# Fitting a nanobody to the helices of MlaB

A lone tryptophan stands among the leucines of a mostly helical site on our target, MlaB, a binding protein of the intermembrane phospholipid transport system of Gammaproteobacteria.

The target sequence is: MSESLSWMQTGDTLALSGELDQDVLLPLWEMREEAVKGVTCIDLSRVSRVDTGGLALLLHLIDLAKKQGNNVTLQGVNDKVYTLAKLYNLPADVLPR

The starting binder, a nanobody (VHH), is: QVQLVESGGGMVQPGGSLRLSCAASGFSLSNSLSSWVRRAPGKGPEWVSTISGSGGIINYADSVKGRFTISRDNAKNTLYLQMNSLKPEDTALYYCAAYAFENMREHWGQGTQVTVSS

Predicted complex (target, then binder):
């Protein structure tokens, strides 16, 4: 069973929890503009699994925040997320290492 | 009826140039995360370049930086890859791939062959 995706903004950080995969992304997609308002950091430390759809949505959120005038970096990136992100050639300035 | 169709591949000498096109139908590339992916003989896929829906995020693999340029024409719903200073190592089947947020699905074309040899 896929765990539901949830999110919470605390200050300028958007914290994601659960799974970032294609079966559970739609609620975040629908709320995407509100979810990233004022956000400069997306915290993935409570994300248990990411697939290609989840990574694609993360990049979209970063792009959307940039359009709103904010640069976003990721934190809490585990090895699986890091490996997937490097495969897709994510910009180095959004990957904390 | 989602479809991605690549074109523009061919044979070229080292140092030459090619431009690949990928025409999308059934979804909008402006609401997608789009990539060019290549597969050299006997190797796994390599994500060559990626462009976001707004064009605000553009990335390249280190092996092609400075030589390849990704772009998109939203009016034609078409993704492009300009490949300059081609090397034999660039020989591969080049795929267009897009994650379409309209249906939350990844789509792939059938690929176009690029061969760089003397």
């Amino acid at each position: 069973m896929s765990e539901s995706l949830s999110w919470m903004q605390t200050g300028d950080t958007l914290a994601l929890s659960g799974e970032l995969d294609q079966d559970v992304l739609l609620p975040l997609w629908e709320m995407r503009e509100e979810a990233v308002k004022g956000v400069t950091c997306i915290d993935l430390s409570r994300v248990s699994r990411v697939d290609t759809g989840g990574l694609a949505l993360l990049l979209h959120l970063i792009d959307l925040a940039k359009k709103q005038g904010n640069n976003v970096t990721l934190q809490g990136v585990n090895d699986k997320v890091y490996t997937l992100a490097k495969l897709y050639n994510l910009p180095a300035d959004v990957l904390p290492r | 009826q989602v479809q991605l169709v690549e074109s523009g591949g061919g044979m070229v000498q080292p140092g030459g140039s090619l431009r690949l096109s990928c025409a999308a139908s059934g979804f909008s590339l402006s609401n997608s995360l789009s990539s060019w992916v290549r597969r050299a003989p006997g190797k796994g896929p390599e994500w060559v370049s990626t462009i976001s829906g707004s064009g605000g995020i553009i990335n390249y693999a280190d092996s092609v930086k400075g030589r390849f340029t990704i772009s998109r024409d939203n009016a034609k719903n078409t993704l492009y890859l300009q490949m300059n200073s081609l090397k034999p190592e660039d020989t591969a089947l080049y795929y267009c791939a897009a994650y379409a947020f309209e249906n939350m699905r990844e789509h792939w074309g059938q690929g176009t062959q690029v061969t760089v040899s003397s």

All structures here are computed, as are the changes in binding drawn from them, and none has been checked by experiment.

Each design makes replacements in the best binder so far, called the reference, and is compared with it. Numbering runs sequentially along each chain, without an antibody scheme. CDR1, CDR2 and CDR3 are the nanobody's variable loops.

## Design 1

Q: What happens if we change the binder's Asn59 to Leu in CDR2 and Phe101 to Ile in CDR3?

A: Predicted affinity falls. An amide and an aromatic ring both give way to branched hydrocarbons. Neither this design nor the starting binder can be placed reliably on MlaB, so contacts cannot tell us why.

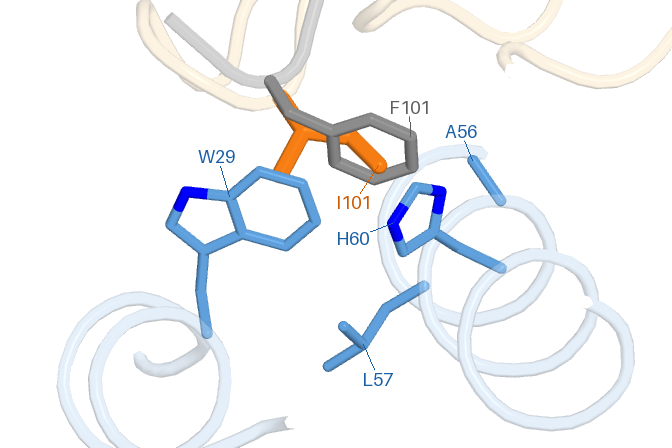
Phe101 to Ile, with the old side chain gray, the new one orange, and target Trp29, Ala56, Leu57 and His60 blue. Throughout, dashed lines are the polar contacts of just the one model drawn; only those that persist from model to model count as bonds in the text.

## Design 2

Q: How about Thr50 to Leu in CDR2 with Met104 to Gln in CDR3?

A: The pair is expected to hurt. One position becomes greasier and the other more polar, but with the binding geometry still uncertain, we cannot blame either.

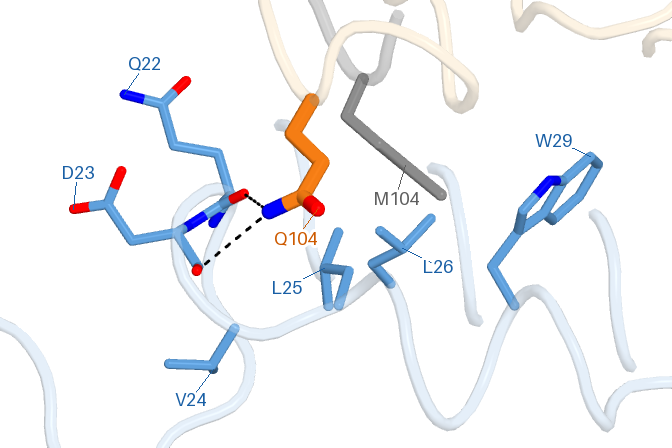
Met104 to Gln, with target Gln22, Leu25, Leu26 and Trp29.

## Design 3

Q: Within CDR3, what do Phe101 to Trp and Arg105 to Ala do?

A: Predicted affinity is about unchanged, and we keep the starting binder. Enlarging a ring while removing a positive charge yields no dependable picture of the complex.

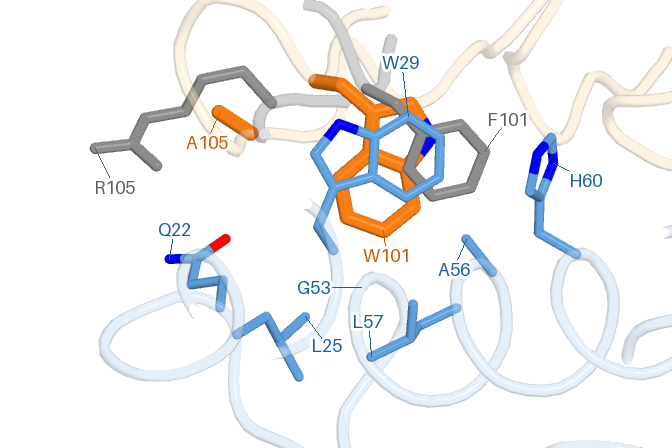
Phe101 to Trp and Arg105 to Ala, with target Gln22, Leu25, Trp29 and His60.

## Design 4

Q: Suppose we change Asn59 to Val in CDR2 and Tyr99 to Asn in CDR3?

A: The modelled interaction gets weaker. CDR2 loses an amide, and CDR3 trades a large ring for one. The binder's placement remains doubtful, leaving the cause open.

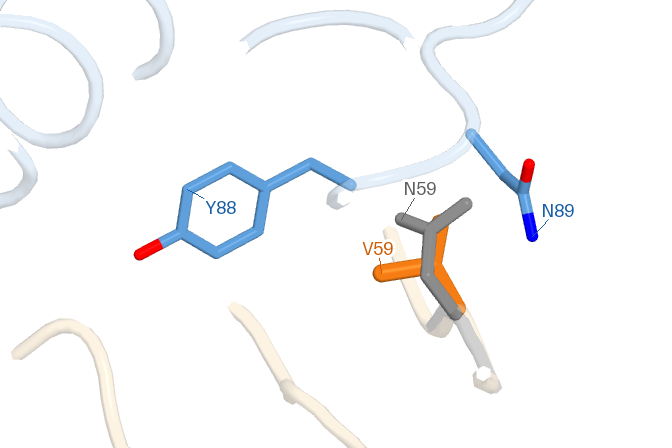
Asn59 to Val, with the old binder laid onto the new pose beside target Tyr88 and Asn89.

## Design 5

Q: What does Met104 to Leu in CDR3 do alone?

A: This design is predicted to bind more weakly. Both side chains are hydrophobic, so methionine's longer, flexible, unbranched shape may matter, although there are no trustworthy contacts to check this against.

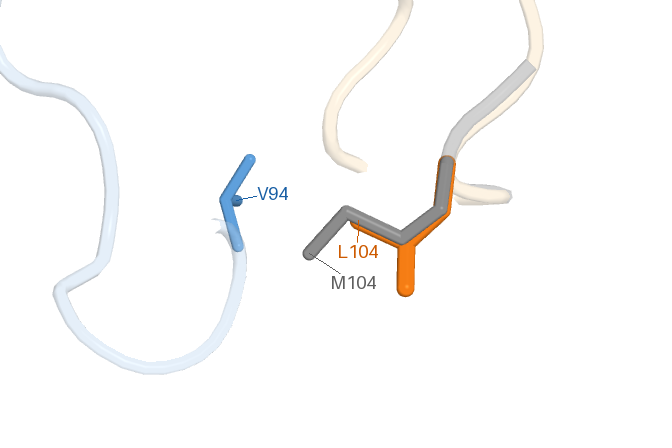
Met104 to Leu, with the old binder laid onto the new pose and target Val94 drawn.

## Design 6

Q: What does Tyr99 to Phe in CDR3 do alone?

A: The modelled interaction gets much stronger, and this design becomes the reference. The binder now has a well-defined position, with its Phe99 lying against the target's Gln22, Leu25, Gly53 and Ala56.

The only difference is the loss of a hydroxyl group. Glycine and alanine leave room on a helix surface for a ring, but their side chains offer no hydrogen bonds. We can infer that tyrosine's hydroxyl would either crowd this spot or be stripped of water without finding a partner.

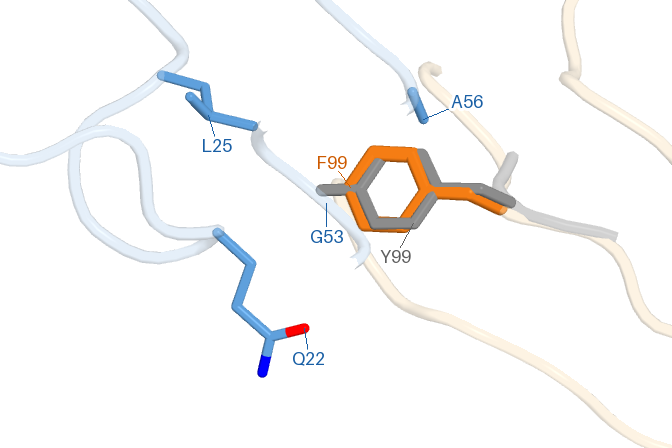
Tyr99 to Phe, with target Gln22, Leu25, Gly53 and Ala56.

## Design 7

Q: With Phe99 carried forward, what follows from Met104 to Thr and Glu106 to Ser in CDR3?

A: Predicted affinity falls. Met104 reaches the target's Leu25, Leu26 and Trp29, whereas the shorter threonine reaches only Leu25. Serine also gives up Glu106's hydrogen bond to target Thr52. Either loss could be responsible, and a new hydrogen bond from the binder's Ser54 backbone to target Asp63 apparently does not compensate.

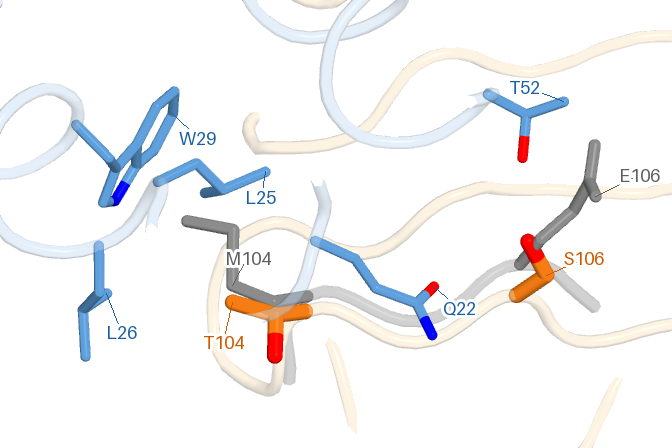
Met104 to Thr and Glu106 to Ser, with target Leu25, Leu26, Trp29 and Thr52.

## Design 8

Q: What would you expect from Asn31 to Arg in CDR1 and Ile57 to Pro in CDR2?

A: The binder is predicted to hold on more weakly. Arg31 rests against target Trp29, which asparagine only grazes. Proline, however, loses Ile57's contacts with the target's Leu59, Ile62 and Asp63. The binder shifts, and its Glu106 no longer hydrogen-bonds to target Thr52. These losses plausibly outweigh the gain in CDR1.

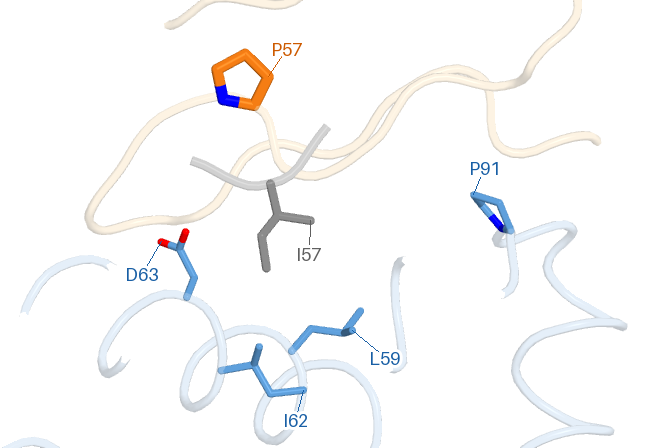
Ile57 to Pro, with target Leu59, Ile62, Asp63 and Pro91.

## Design 9

Q: Where do Ser52 to Gly in CDR2 and Phe99 to His in CDR3 take us?

A: Predicted affinity falls sharply, and the complex is no longer well defined. Glycine lacks the hydroxyl of Ser52, a hydrogen-bond partner of target Asp63. Histidine keeps a ring, but a smaller, polar one, which may suit the target's Leu25 and Ala56 poorly. The two effects cannot be separated here.

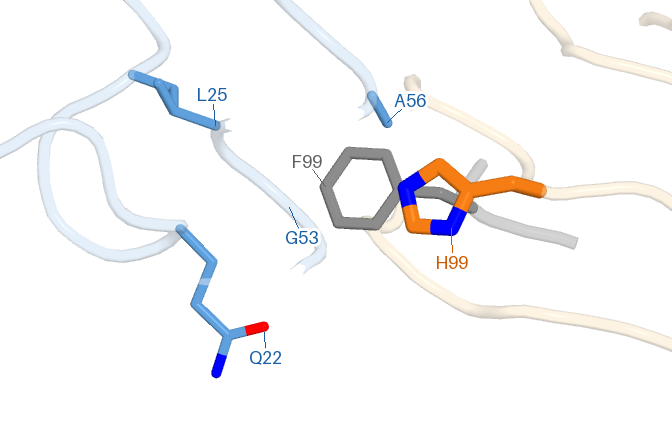
Phe99 to His, with target Gln22, Leu25, Gly53 and Ala56.

## Design 10

Q: And Ser52 to Phe in CDR2 together with Phe101 to Leu in CDR3?

A: The modelled interaction gets weaker. Position 52 exchanges its hydrogen bond to target Asp63 for packing against target Ala56, Leu59 and His60. Leu101 meets the same target residues as phenylalanine: Trp29, Ala56, Leu57 and His60.

The binder also moves. Its Leu33 leaves target Leu59 for Tyr88, its Ser54 loses a hydrogen bond to target Asp63, and its Ile57 leaves target Ile62. Bulk at 52 may displace CDR2, though the smaller side chain at 101 could contribute.

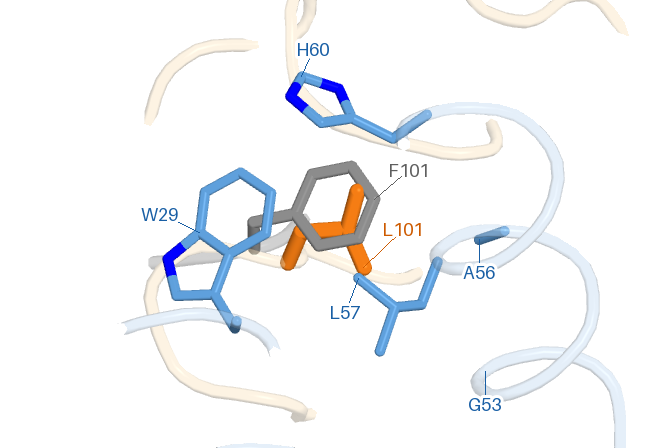
Phe101 to Leu, with target Trp29, Ala56, Leu57 and His60.

## Design 11

Q: What if the only replacement is Phe99 to Met in CDR3?

A: It is expected to hurt badly. Without the ring against the target's Gln22, Leu25, Gly53 and Ala56, the binder has no reliable placement. Methionine is also hydrophobic, which suggests that this spot needs a flat, rigid shape as well.

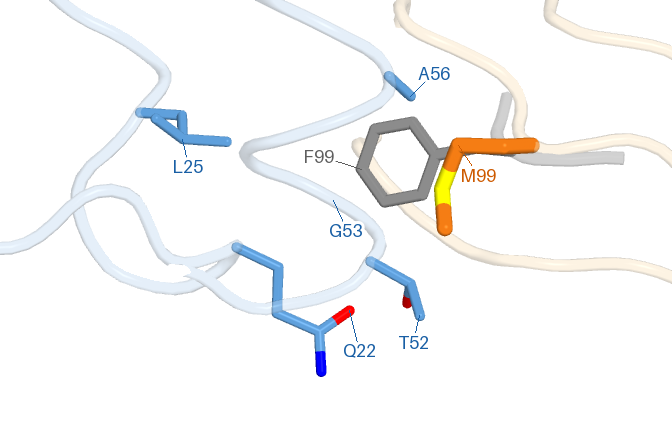
Phe99 to Met, with target Gln22, Leu25, Thr52, Gly53 and Ala56.

## Design 12

Q: How does the binder fare with Ile57 to Glu in CDR2 and Phe99 to Tyr in CDR3?

A: It is predicted to bind far more weakly, and its orientation becomes uncertain. Judging from design 6, the restored hydroxyl could be enough. Glutamate may add to the cost by bringing negative charge toward the target's hydrophobic Leu59 and Ile62 and acidic Asp63.

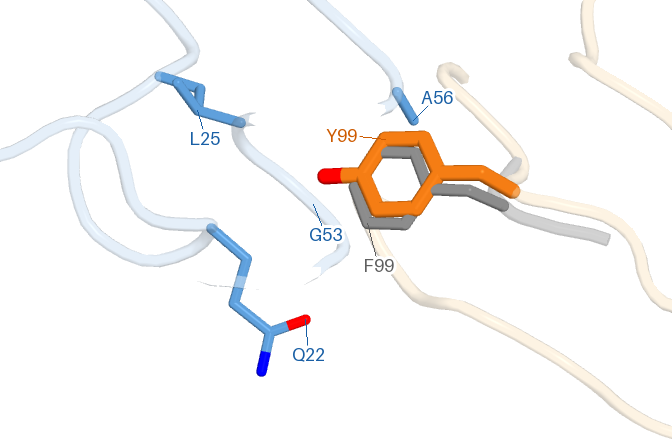
Phe99 to Tyr, with target Gln22, Leu25, Gly53 and Ala56.

## Design 13

Q: What comes of Gly56 to Gln in CDR2 and Phe99 to Gln in CDR3?

A: The modelled interaction gets much weaker, with no clear binding geometry. Gly56 only brushes the target's Asp63 and Lys66, and the effect of a side chain there is unknown. A polar amide in place of the Phe99 ring seems the likelier cause, given the other replacements at that position.

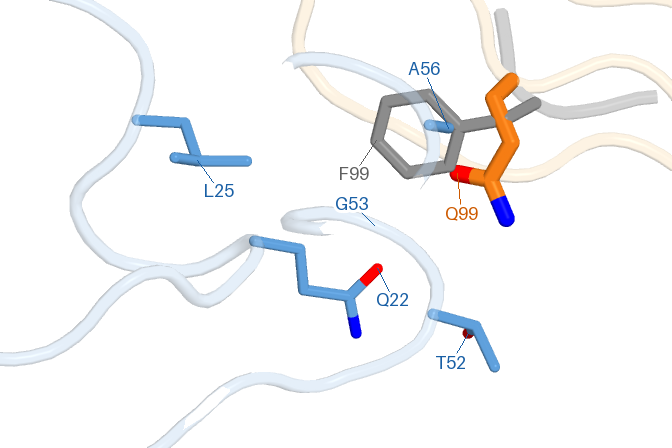
Phe99 to Gln, with target Gln22, Leu25, Thr52, Gly53 and Ala56.

## Design 14

Q: Now consider Ser54 to Arg in CDR2 and Phe101 to Trp in CDR3. Which way does it go?

A: Predicted affinity falls steeply, and the binder loses its settled position. In the reference, Ser54 hydrogen-bonds to target Asp63, while Phe101 fits among target Trp29, Ala56, Leu57 and His60. Arginine could in principle pair with aspartate, but both new side chains are larger, and either may overfill its space.

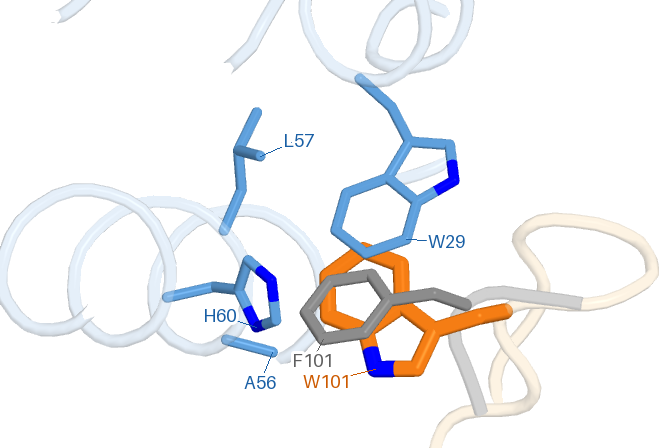
Phe101 to Trp, with target Trp29, Ala56, Leu57 and His60.

## Design 15

Q: Next consider Ser35 to Trp in CDR1 and Ser52 to Asn in CDR2. What do you expect?

A: This design is predicted to bind more tightly, and both replacements enter the reference. Ser35 has no consistent contact with MlaB, but tryptophan reaches target Thr52 and Tyr88. New hydrogen bonds join the backbone of binder Trp47 to target Asn89, and binder Thr50 to the backbone of target Tyr88.

There are costs. Asn52 merely skims target Asp63, losing serine's hydrogen bond. Binder Ile57 leaves target Ile62 and Asp63, and binder Glu106 loses its hydrogen bond to target Thr52. The large ring plausibly repays these by filling a gap, though neither replacement is tested alone.

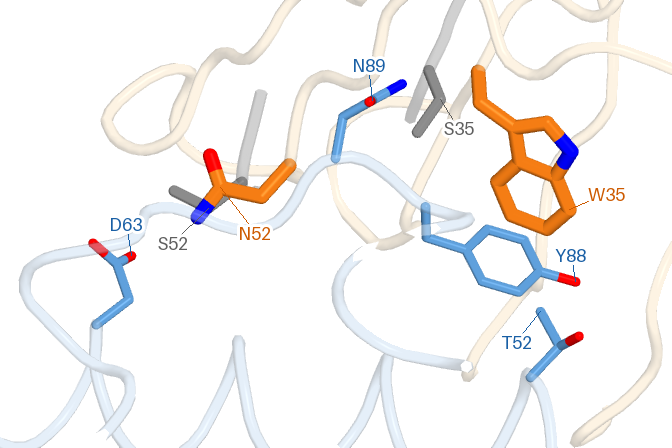
Ser35 to Trp and Ser52 to Asn, with target Thr52, Asp63, Tyr88 and Asn89.

## Design 16

Q: What is the effect of Leu33 to Lys in CDR1 with Glu106 to Asn in CDR3?

A: The modelled interaction gets far weaker, and no convincing complex remains. In the reference, Leu33 sits against target Ala56 and Leu59, and Glu106 against target Thr52. Burying lysine's charge on a nonpolar patch is probably costly, although asparagine may share the blame.

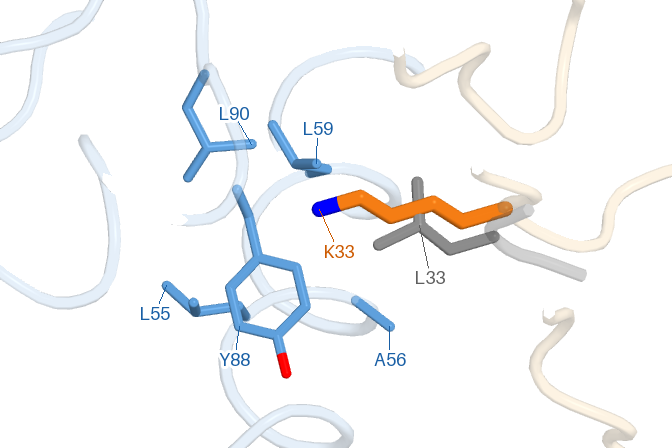
Leu33 to Lys, with the variant laid onto the earlier design's pose beside target Leu55, Ala56, Leu59, Tyr88 and Leu90.

## Design 17

Q: What about Asn59 to Ser in CDR2 and Arg105 to Tyr in CDR3?

A: Predicted affinity rises, making this the new reference. Asn59 hydrogen-bonds to the backbone of target Asn89. The shorter serine bonds instead to the backbone of target Tyr88, staying against Asn89 and adding contact with Leu90. Tyr105 gives up arginine's salt bridge to target Asp23 and scarcely reaches target Gln22.

Elsewhere, binder Trp47 gains a hydrogen bond to target Tyr88, while binder Thr50 loses its own. Binder Ile57 trades target Pro91 for Val94, and binder Glu106 leaves target Thr52. A closer fit to the target's loop may explain the gain, but the credit belongs to the pair.

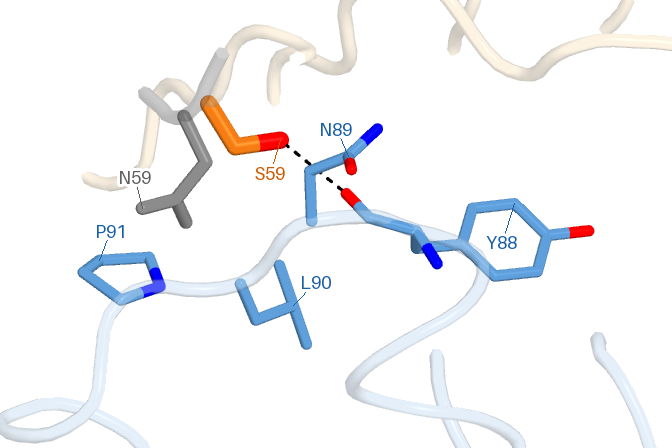
Asn59 to Ser, with target Tyr88, Asn89, Leu90 and Pro91.

## Design 18

Q: What happens with Trp35 to Ser in CDR1 and Phe101 to Leu in CDR3?

A: Together they are expected to hurt greatly. Ser35 loses target Thr52 and hardly reaches Tyr88, while Leu101 keeps phenylalanine's neighbours. Binder Trp47 loses its packing against target Leu87 and its hydrogen bonds to Tyr88 and Asn89. New packing by the binder's Asn31, Leu33 and Trp47, against target Trp29, Leu55 and Asn89 respectively, is not enough. This suggests that Trp35 helps position Trp47, without ruling out a cost from leucine.

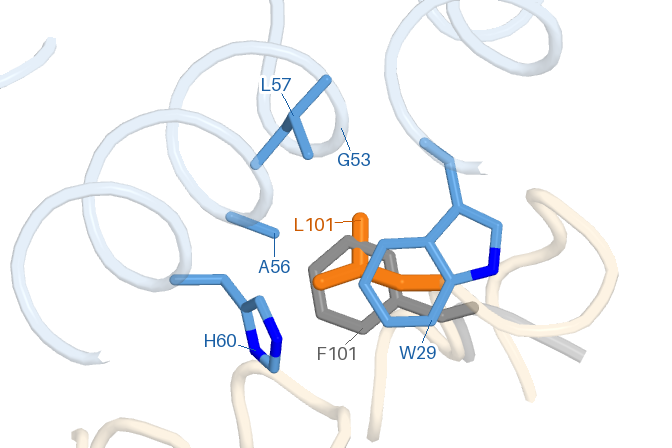
Phe101 to Leu, with target Trp29, Gly53, Ala56, Leu57 and His60.

## Design 19

Q: And if Trp35 to Ser in CDR1 comes with Ser59 to Asn in CDR2?

A: The design is predicted to bind much more weakly, so the reference stands. Ser35 again makes only glancing contact with target Tyr88. Asn59 bonds once more to the backbone of target Asn89 and touches Pro91 instead of Leu90. Binder Trp47 loses its hydrogen bond to target Tyr88 and binder Ile57 leaves target Val94, although binder Glu106 regains its bond to target Thr52. Both designs that remove Trp35 suffer heavily, which points to its importance without isolating it.

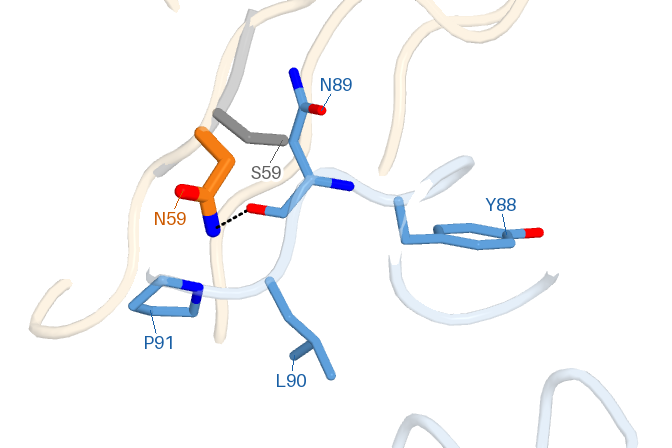
Ser59 to Asn, with target Tyr88, Asn89, Leu90 and Pro91.

## What MlaB wants from a binder

The best overall is design 17, predicted to bind far more tightly than the start, through a confidently modelled interface. It carries Ser35 to Trp, Ser52 to Asn, Asn59 to Ser, Tyr99 to Phe and Arg105 to Tyr.

Its sequence is: QVQLVESGGGMVQPGGSLRLSCAASGFSLSNSLSWWVRRAPGKGPEWVSTINGSGGIISYADSVKGRFTISRDNAKNTLYLQMNSLKPEDTALYYCAAFAFENMYEHWGQGTQVTVSS

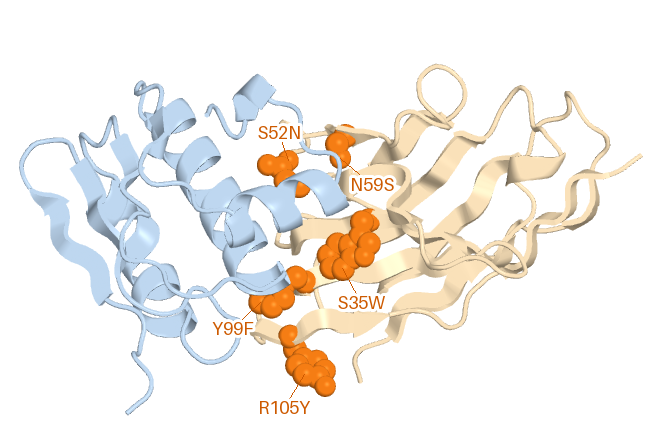
The whole final complex, with the target pale blue, the binder pale orange and side chains that differ from the start as orange spheres.

Most clearly, the predictions favor a nonpolar aromatic ring at binder position 99, over target Gly53 and Ala56. Beside it, they favor keeping the binder's Phe101 and flexible Met104 against target Trp29, and its hydrophobic Leu33 and Ile57 against target Leu59.

Around target Tyr88 and Asn89, they favor a large ring at binder position 35, the framework's Trp47, and a small hydrogen-bonding side chain at 59. The binder's Ser54 supplies a small polar partner for target Asp63. Except at positions 99 and 104, these preferences rest on paired replacements or contacts alone.

The predictions argue against a hydroxyl, a polar side chain or a flexible chain at binder position 99, and against leucine at 104. More tentatively, they discourage charge at 33 or 57, proline at 57, bulk at 52 or 54, and shrinking Trp35.